The target is Tumor susceptibility gene 101 protein-like, from Otomorpha.

Target sequence: MTVTSIGFVKKVLPKTYHHRKRLLSEVMVVMSHYKYLEPVMDRFVFNNGTAKDLLSLVGTVTVLYQGRLYNIPLCLWLDESFPRTAPICFVKPTKEMMIVPSTHVNSDGQIMLPYLEEWRHSQCDLHSLIQVLMSIFGEAPPLVMRPVSEEEPMKHFHACSVENNCSHMTVWREDGLPFQGKNETIC

Starting binder sequence: SKVPPENIFMFELENGTILASIRAPGVTKARARRIVDRVAASFPGLRAVVSDEEDEDPDVFLVEVPRADGAKKPFSEEEFARIHRRFVEAFSQ

Here is the predicted structure of the unmutated complex.
């Protein structure tokens, strides 16, 4: 995936988005506060098998847990009716991470919160949502590193396994093709 | 009422235009246009246009701020900061 500026989003955002001014404004707010989240156009596959090209905010947010900083990989999908529909939110584990299932994160990494379930376009926004996520994940991180075998010293940036692409997440696909070796939180 | 600096977000686009997002509750579109025109008047080399797009968020205004001569040169950090400050001042009056 390529890095996308706000100008690029303004040019390429599909005409099927109903609330383009509101969406662009919120993306600008997010990019101002969260330097490691980037807007990306990508293909979203719904549970019924249909697919749309949707805008997502992809990257990491930093939380403080037990006195240490952790980068939590996230993907926030914005449907064409945003802000009338809530964002569809996921944690995005790397191959070296495991999802910690909870009331807030299912085994597929989808995030479930009262803030999302009670989403109201006049009361809710992406910045506040991300603050809620950081607060919740700062108390109970949604990911842990996989245990490392004593016989297999692992370096981040070894080859990624195709079978471990967040397999069978029904709402988006991650291909197993190699990425740049300098990315510590994305395969 | 007063518009805090954190309600005004500005990015420079790749074509040398500033895009500003301004959250100003209680400000009508007509008043926002007048305020933006006054800000532009403070900078002889700039134009500023409020987006005509309609949606259901009446508190938010998107403003494009190109150079008046169409030049695509980058804004200096000082220019950028002055423009931001002037928007904050103007929407706080």
């Amino acid at each position: 995936m390529t890095v996308t500026s706000i100008g690029f989003v303004k040019k390429v955002l599909p005409k099927t988005y109903h609330h383009r001014k509101r969406l662009l404004s919120e993306v600008m707010v997010v990019m101002s506060h969260y330097k490691y989240l980037e807007p990306v156009m990508d293909r979203f596959v719904f549970n019924n098998g249909t697919a749309k090209d949707l805008l997502s905010l992809v990257g990491t947010v930093t939380v403080l847990y037990q006195g240490r900083l952790y980068n939590i990989p996230l993907c926030l999908w914005l449907d064409e009716s945003f802000p009338r529909t809530a964002p569809i939110c996921f944690v995005k584990p790397t191959k070296e991470m495991m999802i910690v299932p909870s009331t807030h994160v299912n085994s597929d990494g989808q995030i479930m919160l009262p803030y999302l379930e009670e989403w109201r376009h006049s009361q809710c926004d992406l910045h506040s949502l991300i603050q809620v996520l950081m607060s919740i994940f700062g108390e109970a991180p949604p990911l842990v590193m996989r245990p490392v075998s004593e016989e297999e010293p692992m370096k981040h940036f070894h080859a990624c396994s195709v079978e471990n692409n967040c397999s069978h997440m029904t709402v988006w696909r991650e291909d197993g093709l190699p990425f740049q070796g300098k990315n510590e939180t994305i395969c | 009422s007063k518009v805090p600096p954190e309600n005004i977000f500005m990015f420079e686009l790749e074509n040398g235009t500033i895009l500003a997002s301004i959250r100003a509750p209680g400000v009508t579109k007509a008043r926002a246009r007048r305020i933006v025109d006054r800000v532009a008047a403070s900078f002889p080399g700039l134009r500023a246009v409020v987006s005509d797009e309609e949606d259901e968020d009446p508190d938010v205004f998107l403003v494009e701020v190109p150079r008046a001569d169409g030049a695509k040169k980058p804004f200096s950090e000082e220019e950028f900061a002055r423009i931001h400050r002037r928007f904050v001042e103007a929407f706080s009056q």

All structures and rankings here are computed predictions, and none has been checked by experiment.

## Variant 1: position 21

The first swap is S to E at position 21, in the binder's second strand. The serine hydrogen bonds to target S25 and sits against both S25 and M28. The variant ranks far lower than the starting design, which remains the incumbent. No reliable bound arrangement emerges, probably because a long, charged side chain fits poorly so close to the target helix.

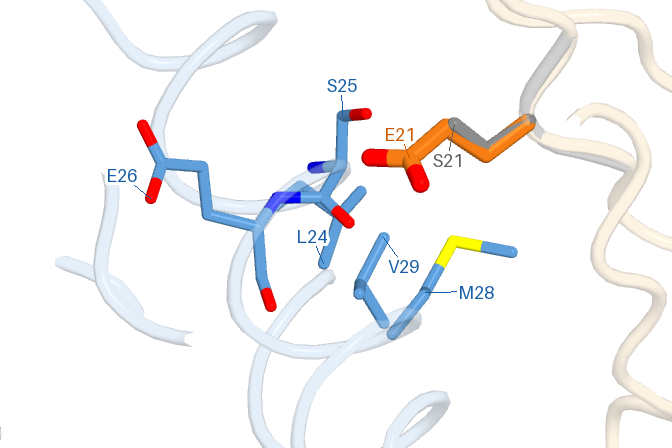
S to E at position 21, overlaid on the incumbent's pose, with the old side chain gray, the new one orange and target L24, S25, E26, M28 and V29 blue. These views use one predicted model apiece and draw its polar contacts as dashes; the text goes by what most predictions agree on, which may be fewer bonds.

## Variant 2: position 56

Next is E to H at position 56, a binder loop residue that hydrogen bonds to target H19 and forms a salt bridge with R84. This ranks lower. Histidine hydrogen bonds to target H19 and R22 and also touches P83 and H121, but the salt bridge is gone. The charge pair seems to be worth more than the added contacts.

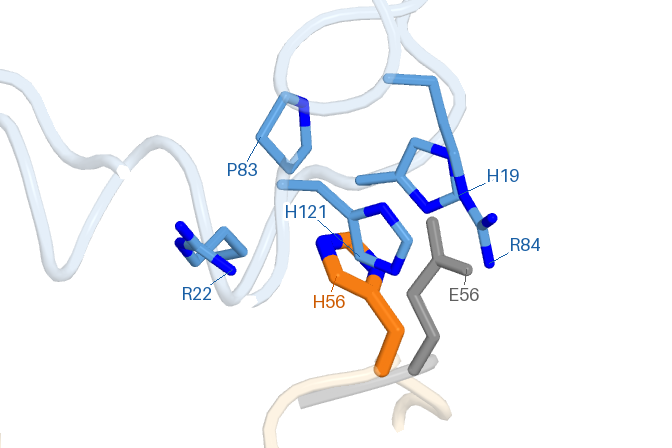
E to H at position 56, with target H19, R22, P83, R84 and H121.

## Variant 3: position 56

Swapping E to Q at position 56 gives the partner of target H19 and R84 a similar shape without the charge. The incumbent ranks higher and stays. Glutamine finds no lasting partner, while binder E53 gains contact with target K21 and binder F11 loses target S32. Both swaps here suggest that the negative charge matters.

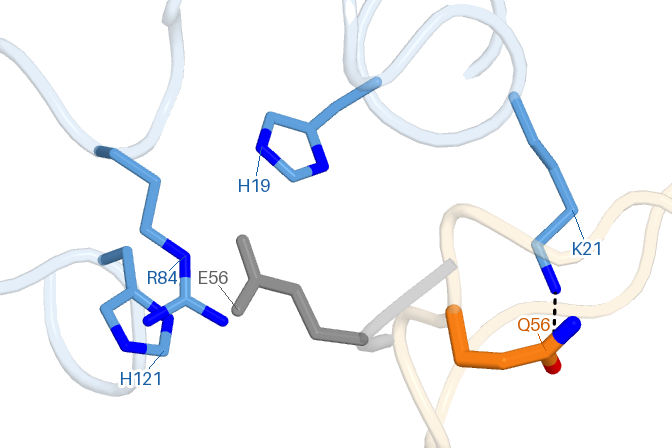
E to Q at position 56, with target H19, K21, R84 and H121.

## Variant 4: position 11

In the binder's first strand, F to S at position 11 removes a ring lying against target I6, M28, M31 and S32. The ranking is essentially unchanged, so the swap is not kept. Serine reaches only I6 and the binder shifts. That repositioning may compensate, but the contacts do not explain why losing the ring costs so little.

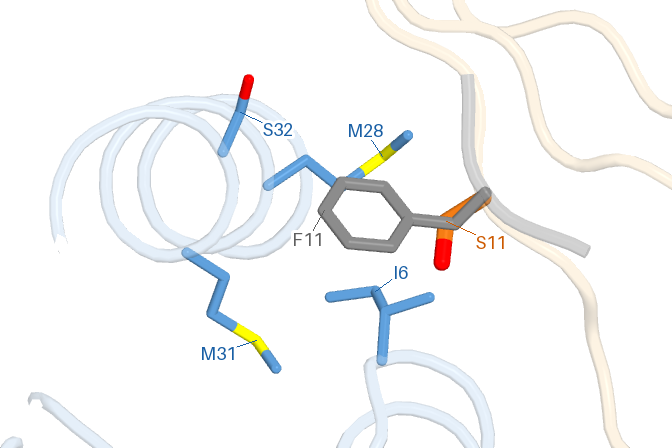
F to S at position 11, with target I6, M28, M31 and S32.

## Variant 5: position 11

With F to R at position 11, a positive side chain replaces the ring beside target I6, M28, M31 and S32. It ranks far lower, and the binder cannot be placed with confidence. Since serine is tolerated, the likely trouble is forcing a bulky, charged group onto a mostly nonpolar patch.

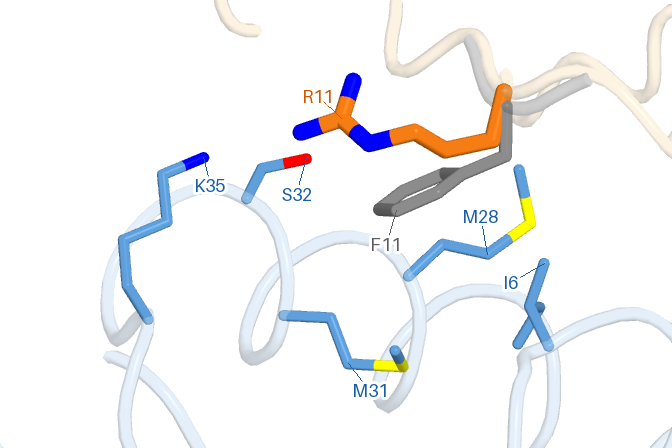
F to R at position 11, overlaid on the incumbent's pose, with target I6, M28, M31, S32 and K35.

## Variant 6: position 60

The swap V to L at position 60 lengthens a residue in the binder's third strand whose only contact is a backbone hydrogen bond to target K21. This variant ranks far higher and becomes the incumbent. Leucine keeps that bond and rests against target K21 and R22, while binder E53 gains a salt bridge with target R20. Lysine and arginine have long hydrocarbon stems, and leucine's extra reach probably lets it cover them.

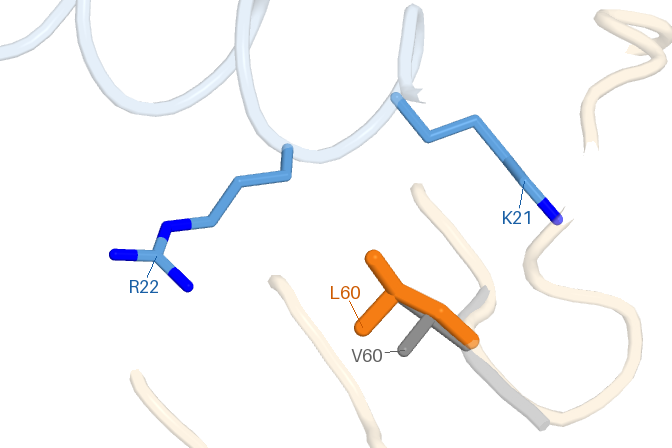
V to L at position 60, with the old binder overlaid on the new pose beside target K21 and R22.

## Variant 7: position 52

With binder L60 in place, D to A at position 52 removes a loop charge that has no consistent partner on the target. The two designs rank about level, and the incumbent stays. The binder moves somewhat, but alanine also makes no lasting contact, as expected for a position outside the interface.

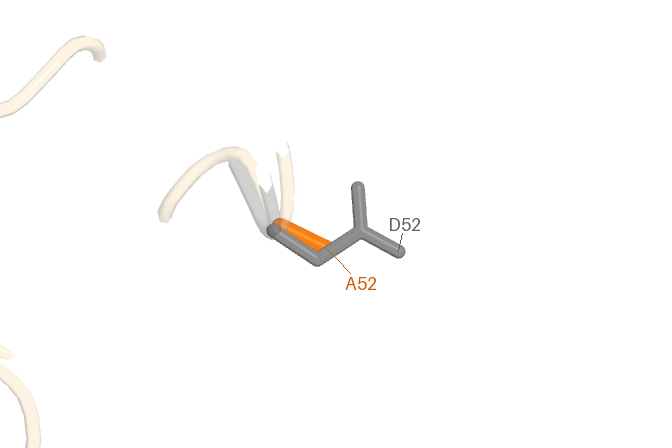
D to A at position 52, with the old binder overlaid on the new pose and no target residue near enough to draw.

## Variant 8: position 62

Here the swap is L to Q at position 62, where the incumbent's third strand touches target K21 and L24. The result ranks lower. Glutamine retains K21 but loses L24, although binder E56 picks up contact with target H19. A polar amide is probably a poorer neighbor for the target's leucine.

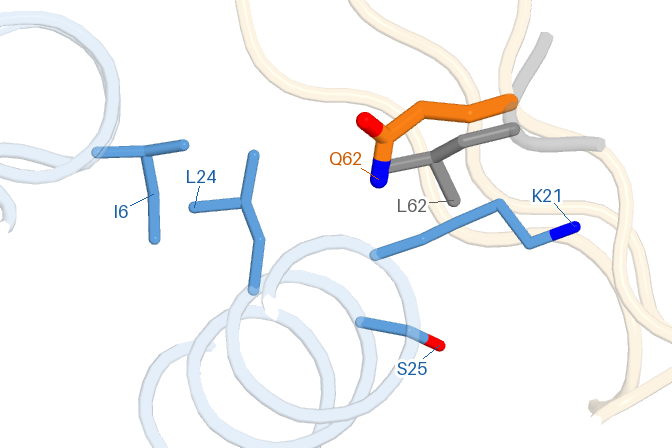
L to Q at position 62, with target I6, K21, L24 and S25.

## Variant 9: position 64

Further along that strand comes E to M at position 64. The glutamate lies against target I6 in the incumbent and pairs with K10 in the starting design. Methionine ranks far lower. It touches target K10, and binder E56 gains contact with target H19. Losing a negative charge near K10 may be responsible, though the incumbent's model lacks that salt bridge, leaving the explanation uncertain.

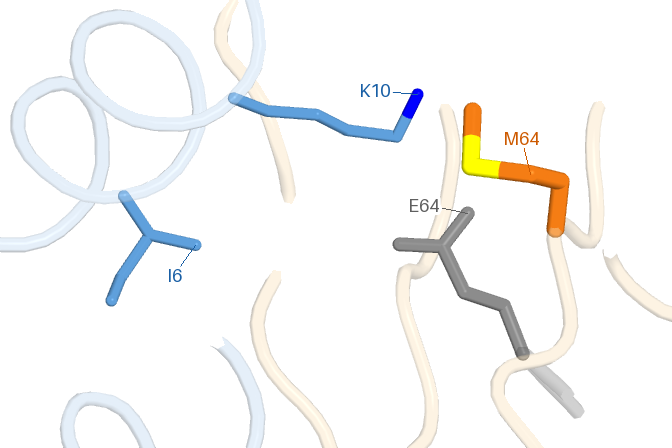
E to M at position 64, with target I6 and K10.

## Variant 10: position 55

The swap D to K at position 55 reverses a charge in the binder's loop. Aspartate nestles against target H19, R20 and K21, hydrogen bonds to the backbone of the latter two, and forms a salt bridge with K21. The variant ranks far below the incumbent.

Lysine has no stable partner, and the binder shifts. Binder E53 loses its salt bridge to target R20, binder D57 its backbone bond to target K21, and binder L19 its contact with target M28. Binder F9, F11 and E14 newly meet target M28, S25 and K10, respectively. Repulsion from this basic stretch of the target plausibly dislodges the loop.

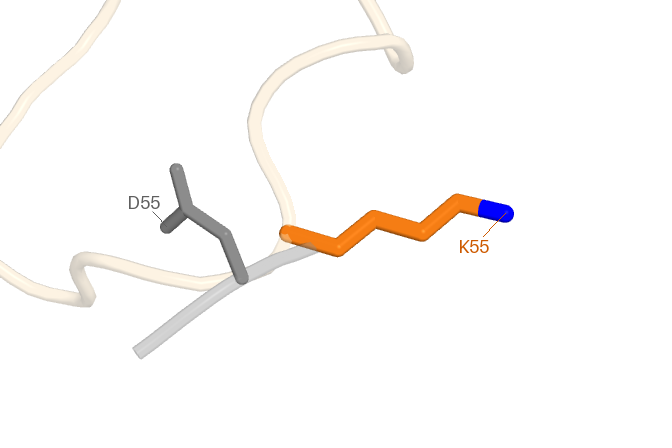
D to K at position 55, with the old binder overlaid on the new pose and no target residue within drawing range.

## Variant 11: position 55

Changing D to H at position 55 puts a mostly neutral ring where aspartate grips target H19, R20 and K21. This also ranks far lower. The binder adopts a different pose, with histidine not engaging the target. Charge reversal is therefore not required for the drop, which suggests that aspartate's own hydrogen bonds and salt bridge anchor the loop.

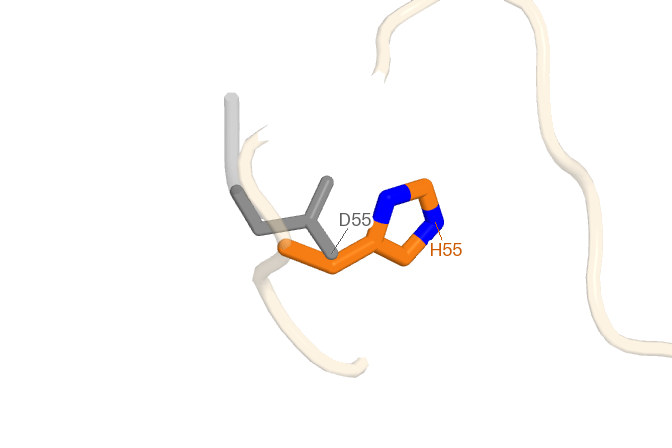
D to H at position 55, with the old binder overlaid on the new pose and no target residue close enough to show.

## Variant 12: position 9

Back in the binder's first strand, F to S at position 9 removes a ring that touches target V29 in the incumbent. The ranking hardly moves, and phenylalanine stays. Serine contacts target M28 instead, so the ring appears dispensable.

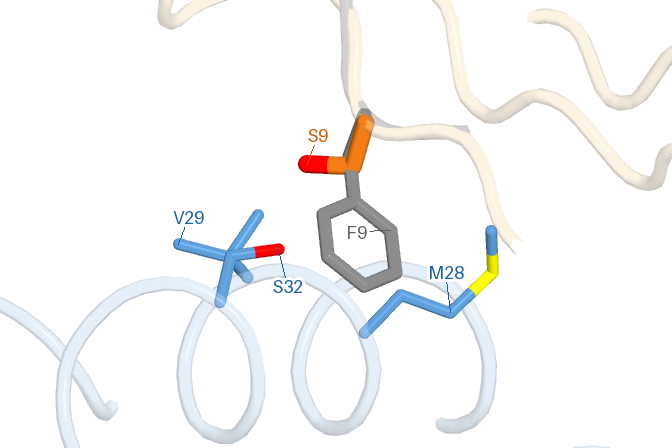
F to S at position 9, with the old binder overlaid on the new pose beside target M28, V29 and S32.

## Variant 13: position 12

The swap E to D at position 12 shortens a binder side chain that only grazes target S32. It ranks higher and joins L60 in the new incumbent. Aspartate just brushes target V3, the binder shifts, and binder E53 loses its salt bridge with target R20. These contacts do not account for the gain, which may come from the altered seating.

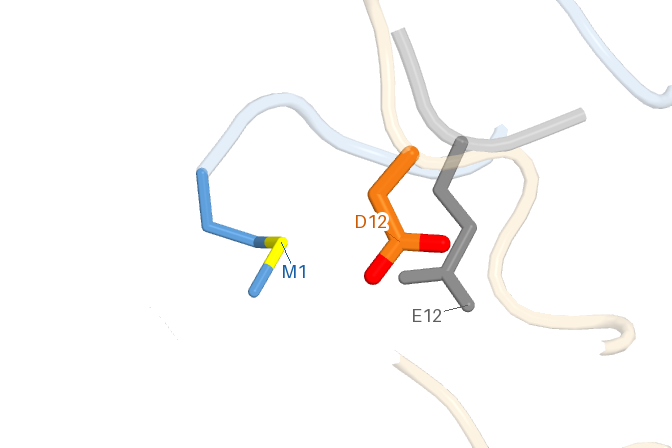
E to D at position 12, with the old binder overlaid on the new pose beside target M1.

## Variant 14: position 9

Now comes F to V at position 9, where the current incumbent's ring meets target V29, S32 and H33. Valine ranks higher and is carried forward. Like serine, it contacts target M28. A compact nonpolar side chain may suit that methionine better, and valine favors strands, though the two swaps are made on different incumbents.

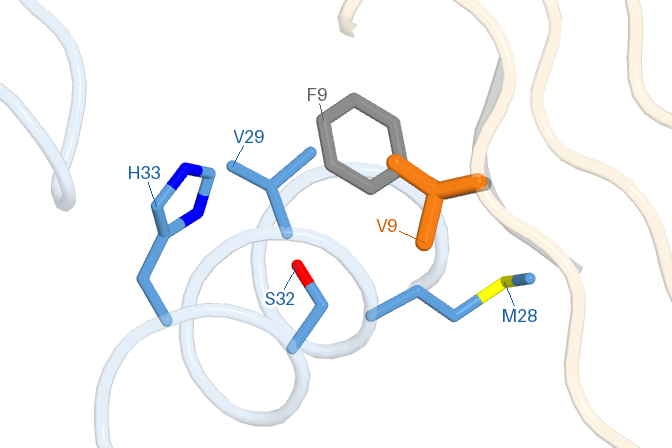
F to V at position 9, with target M28, V29, S32 and H33.

## Variant 15: position 11

With F to L at position 11, a smaller hydrophobic residue replaces the ring spanning target I6, M28, M31 and S32. The variant ranks lower. Leucine reaches only I6 and M28, while binder L13 loses target I6 and binder L19 loses target L24. Looser packing may be the cause, but size alone cannot be, since serine ranks level in an earlier design whose pose shifts.

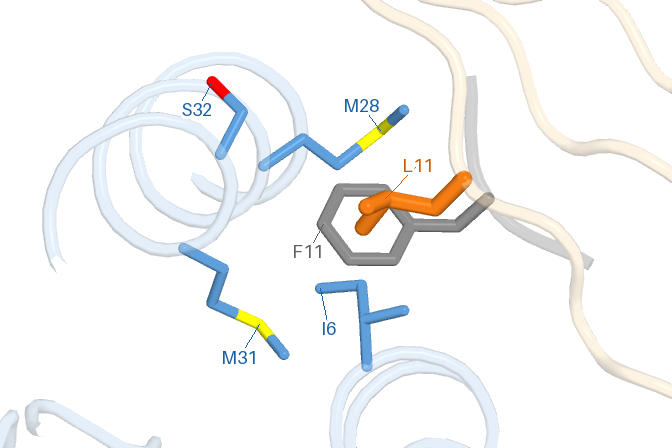
F to L at position 11, with target I6, M28, M31 and S32.

## Variant 16: position 20

In the binder's second strand, A to L at position 20 enlarges a residue in only glancing contact with target M28. It ranks about the same and is not adopted. Leucine likewise only skims M28, so the extra bulk apparently adds little to the interface.

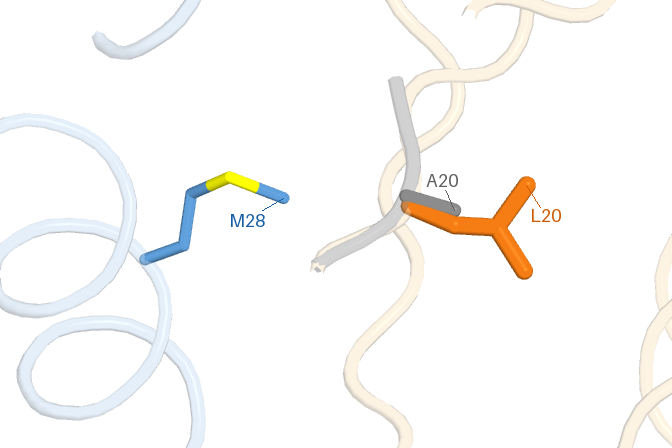
A to L at position 20, with target M28.

## Variant 17: position 60

The swap L to Q at position 60 replaces a binder leucine that lies against target K21, R22 and S25 and makes a backbone hydrogen bond to K21. Glutamine ranks far lower. It keeps that bond, but its packing shrinks to S25. Binder D57 loses both its backbone bond to target K21 and its salt bridge with target R22, and a like-charge approach between binder R23 and target R22 also disappears. Taken with valine, this suggests that the position needs both reach and nonpolar character.

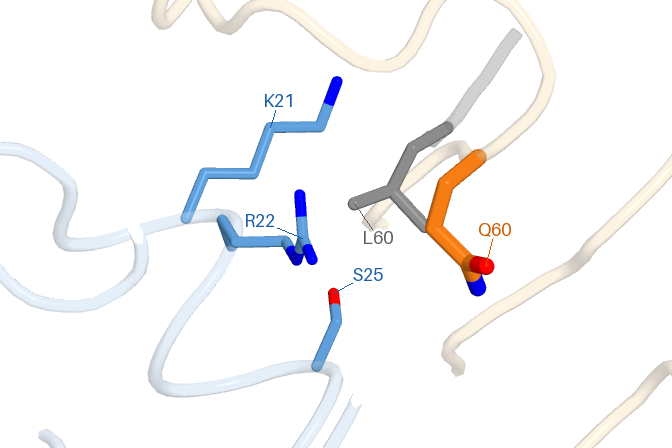
L to Q at position 60, with target K21, R22 and S25.

## The best design

The overall best carries V to L at position 60, E to D at position 12 and F to V at position 9. It ranks far higher than the starting design, and its interface is predicted with confidence.

Final binder sequence: SKVPPENIVMFDLENGTILASIRAPGVTKARARRIVDRVAASFPGLRAVVSDEEDEDPDLFLVEVPRADGAKKPFSEEEFARIHRRFVEAFSQ

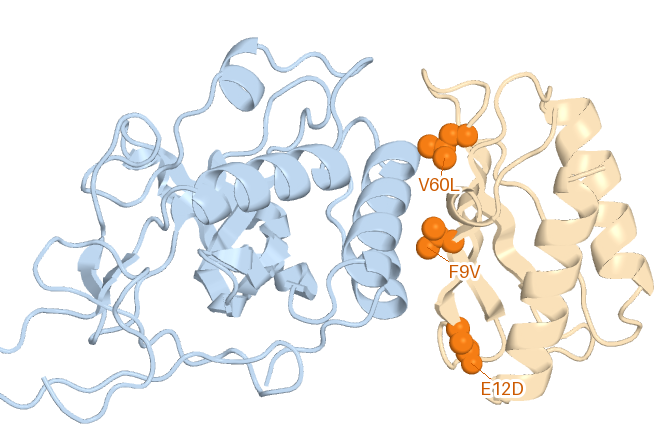
The whole final complex, with the target pale blue, the binder pale orange and side chains that differ from the start as orange spheres.

## What this target wants

The predictions favor a largely nonpolar sheet laid against the target's helices. Leucine at binder position 60, covering target K21 and R22, gives the largest gain, and leucine is also preferred to glutamine at 62. Around target M28, the favored binder residues are a compact V9 and an aromatic F11, although serine is tolerated at both in earlier designs. Binder L13 and L19 add nonpolar contacts but are never varied, and the small S21 hydrogen bonds to target S25.

They also favor acidic side chains facing the target's basic ones. Binder D55, E56, D57 and E64 pair with target K21, R84, R22 and K10, respectively. The swaps at binder 55 and 64 cost the most among these, those at 56 cost less, and 57 is untested. Aspartate is preferred at binder 12 without a clear structural reason.

For predicted binding, avoid long charged side chains at binder positions 11 and 21, glutamine in place of the leucines at 60 and 62, and loss of the acids at 55, 56 and 64.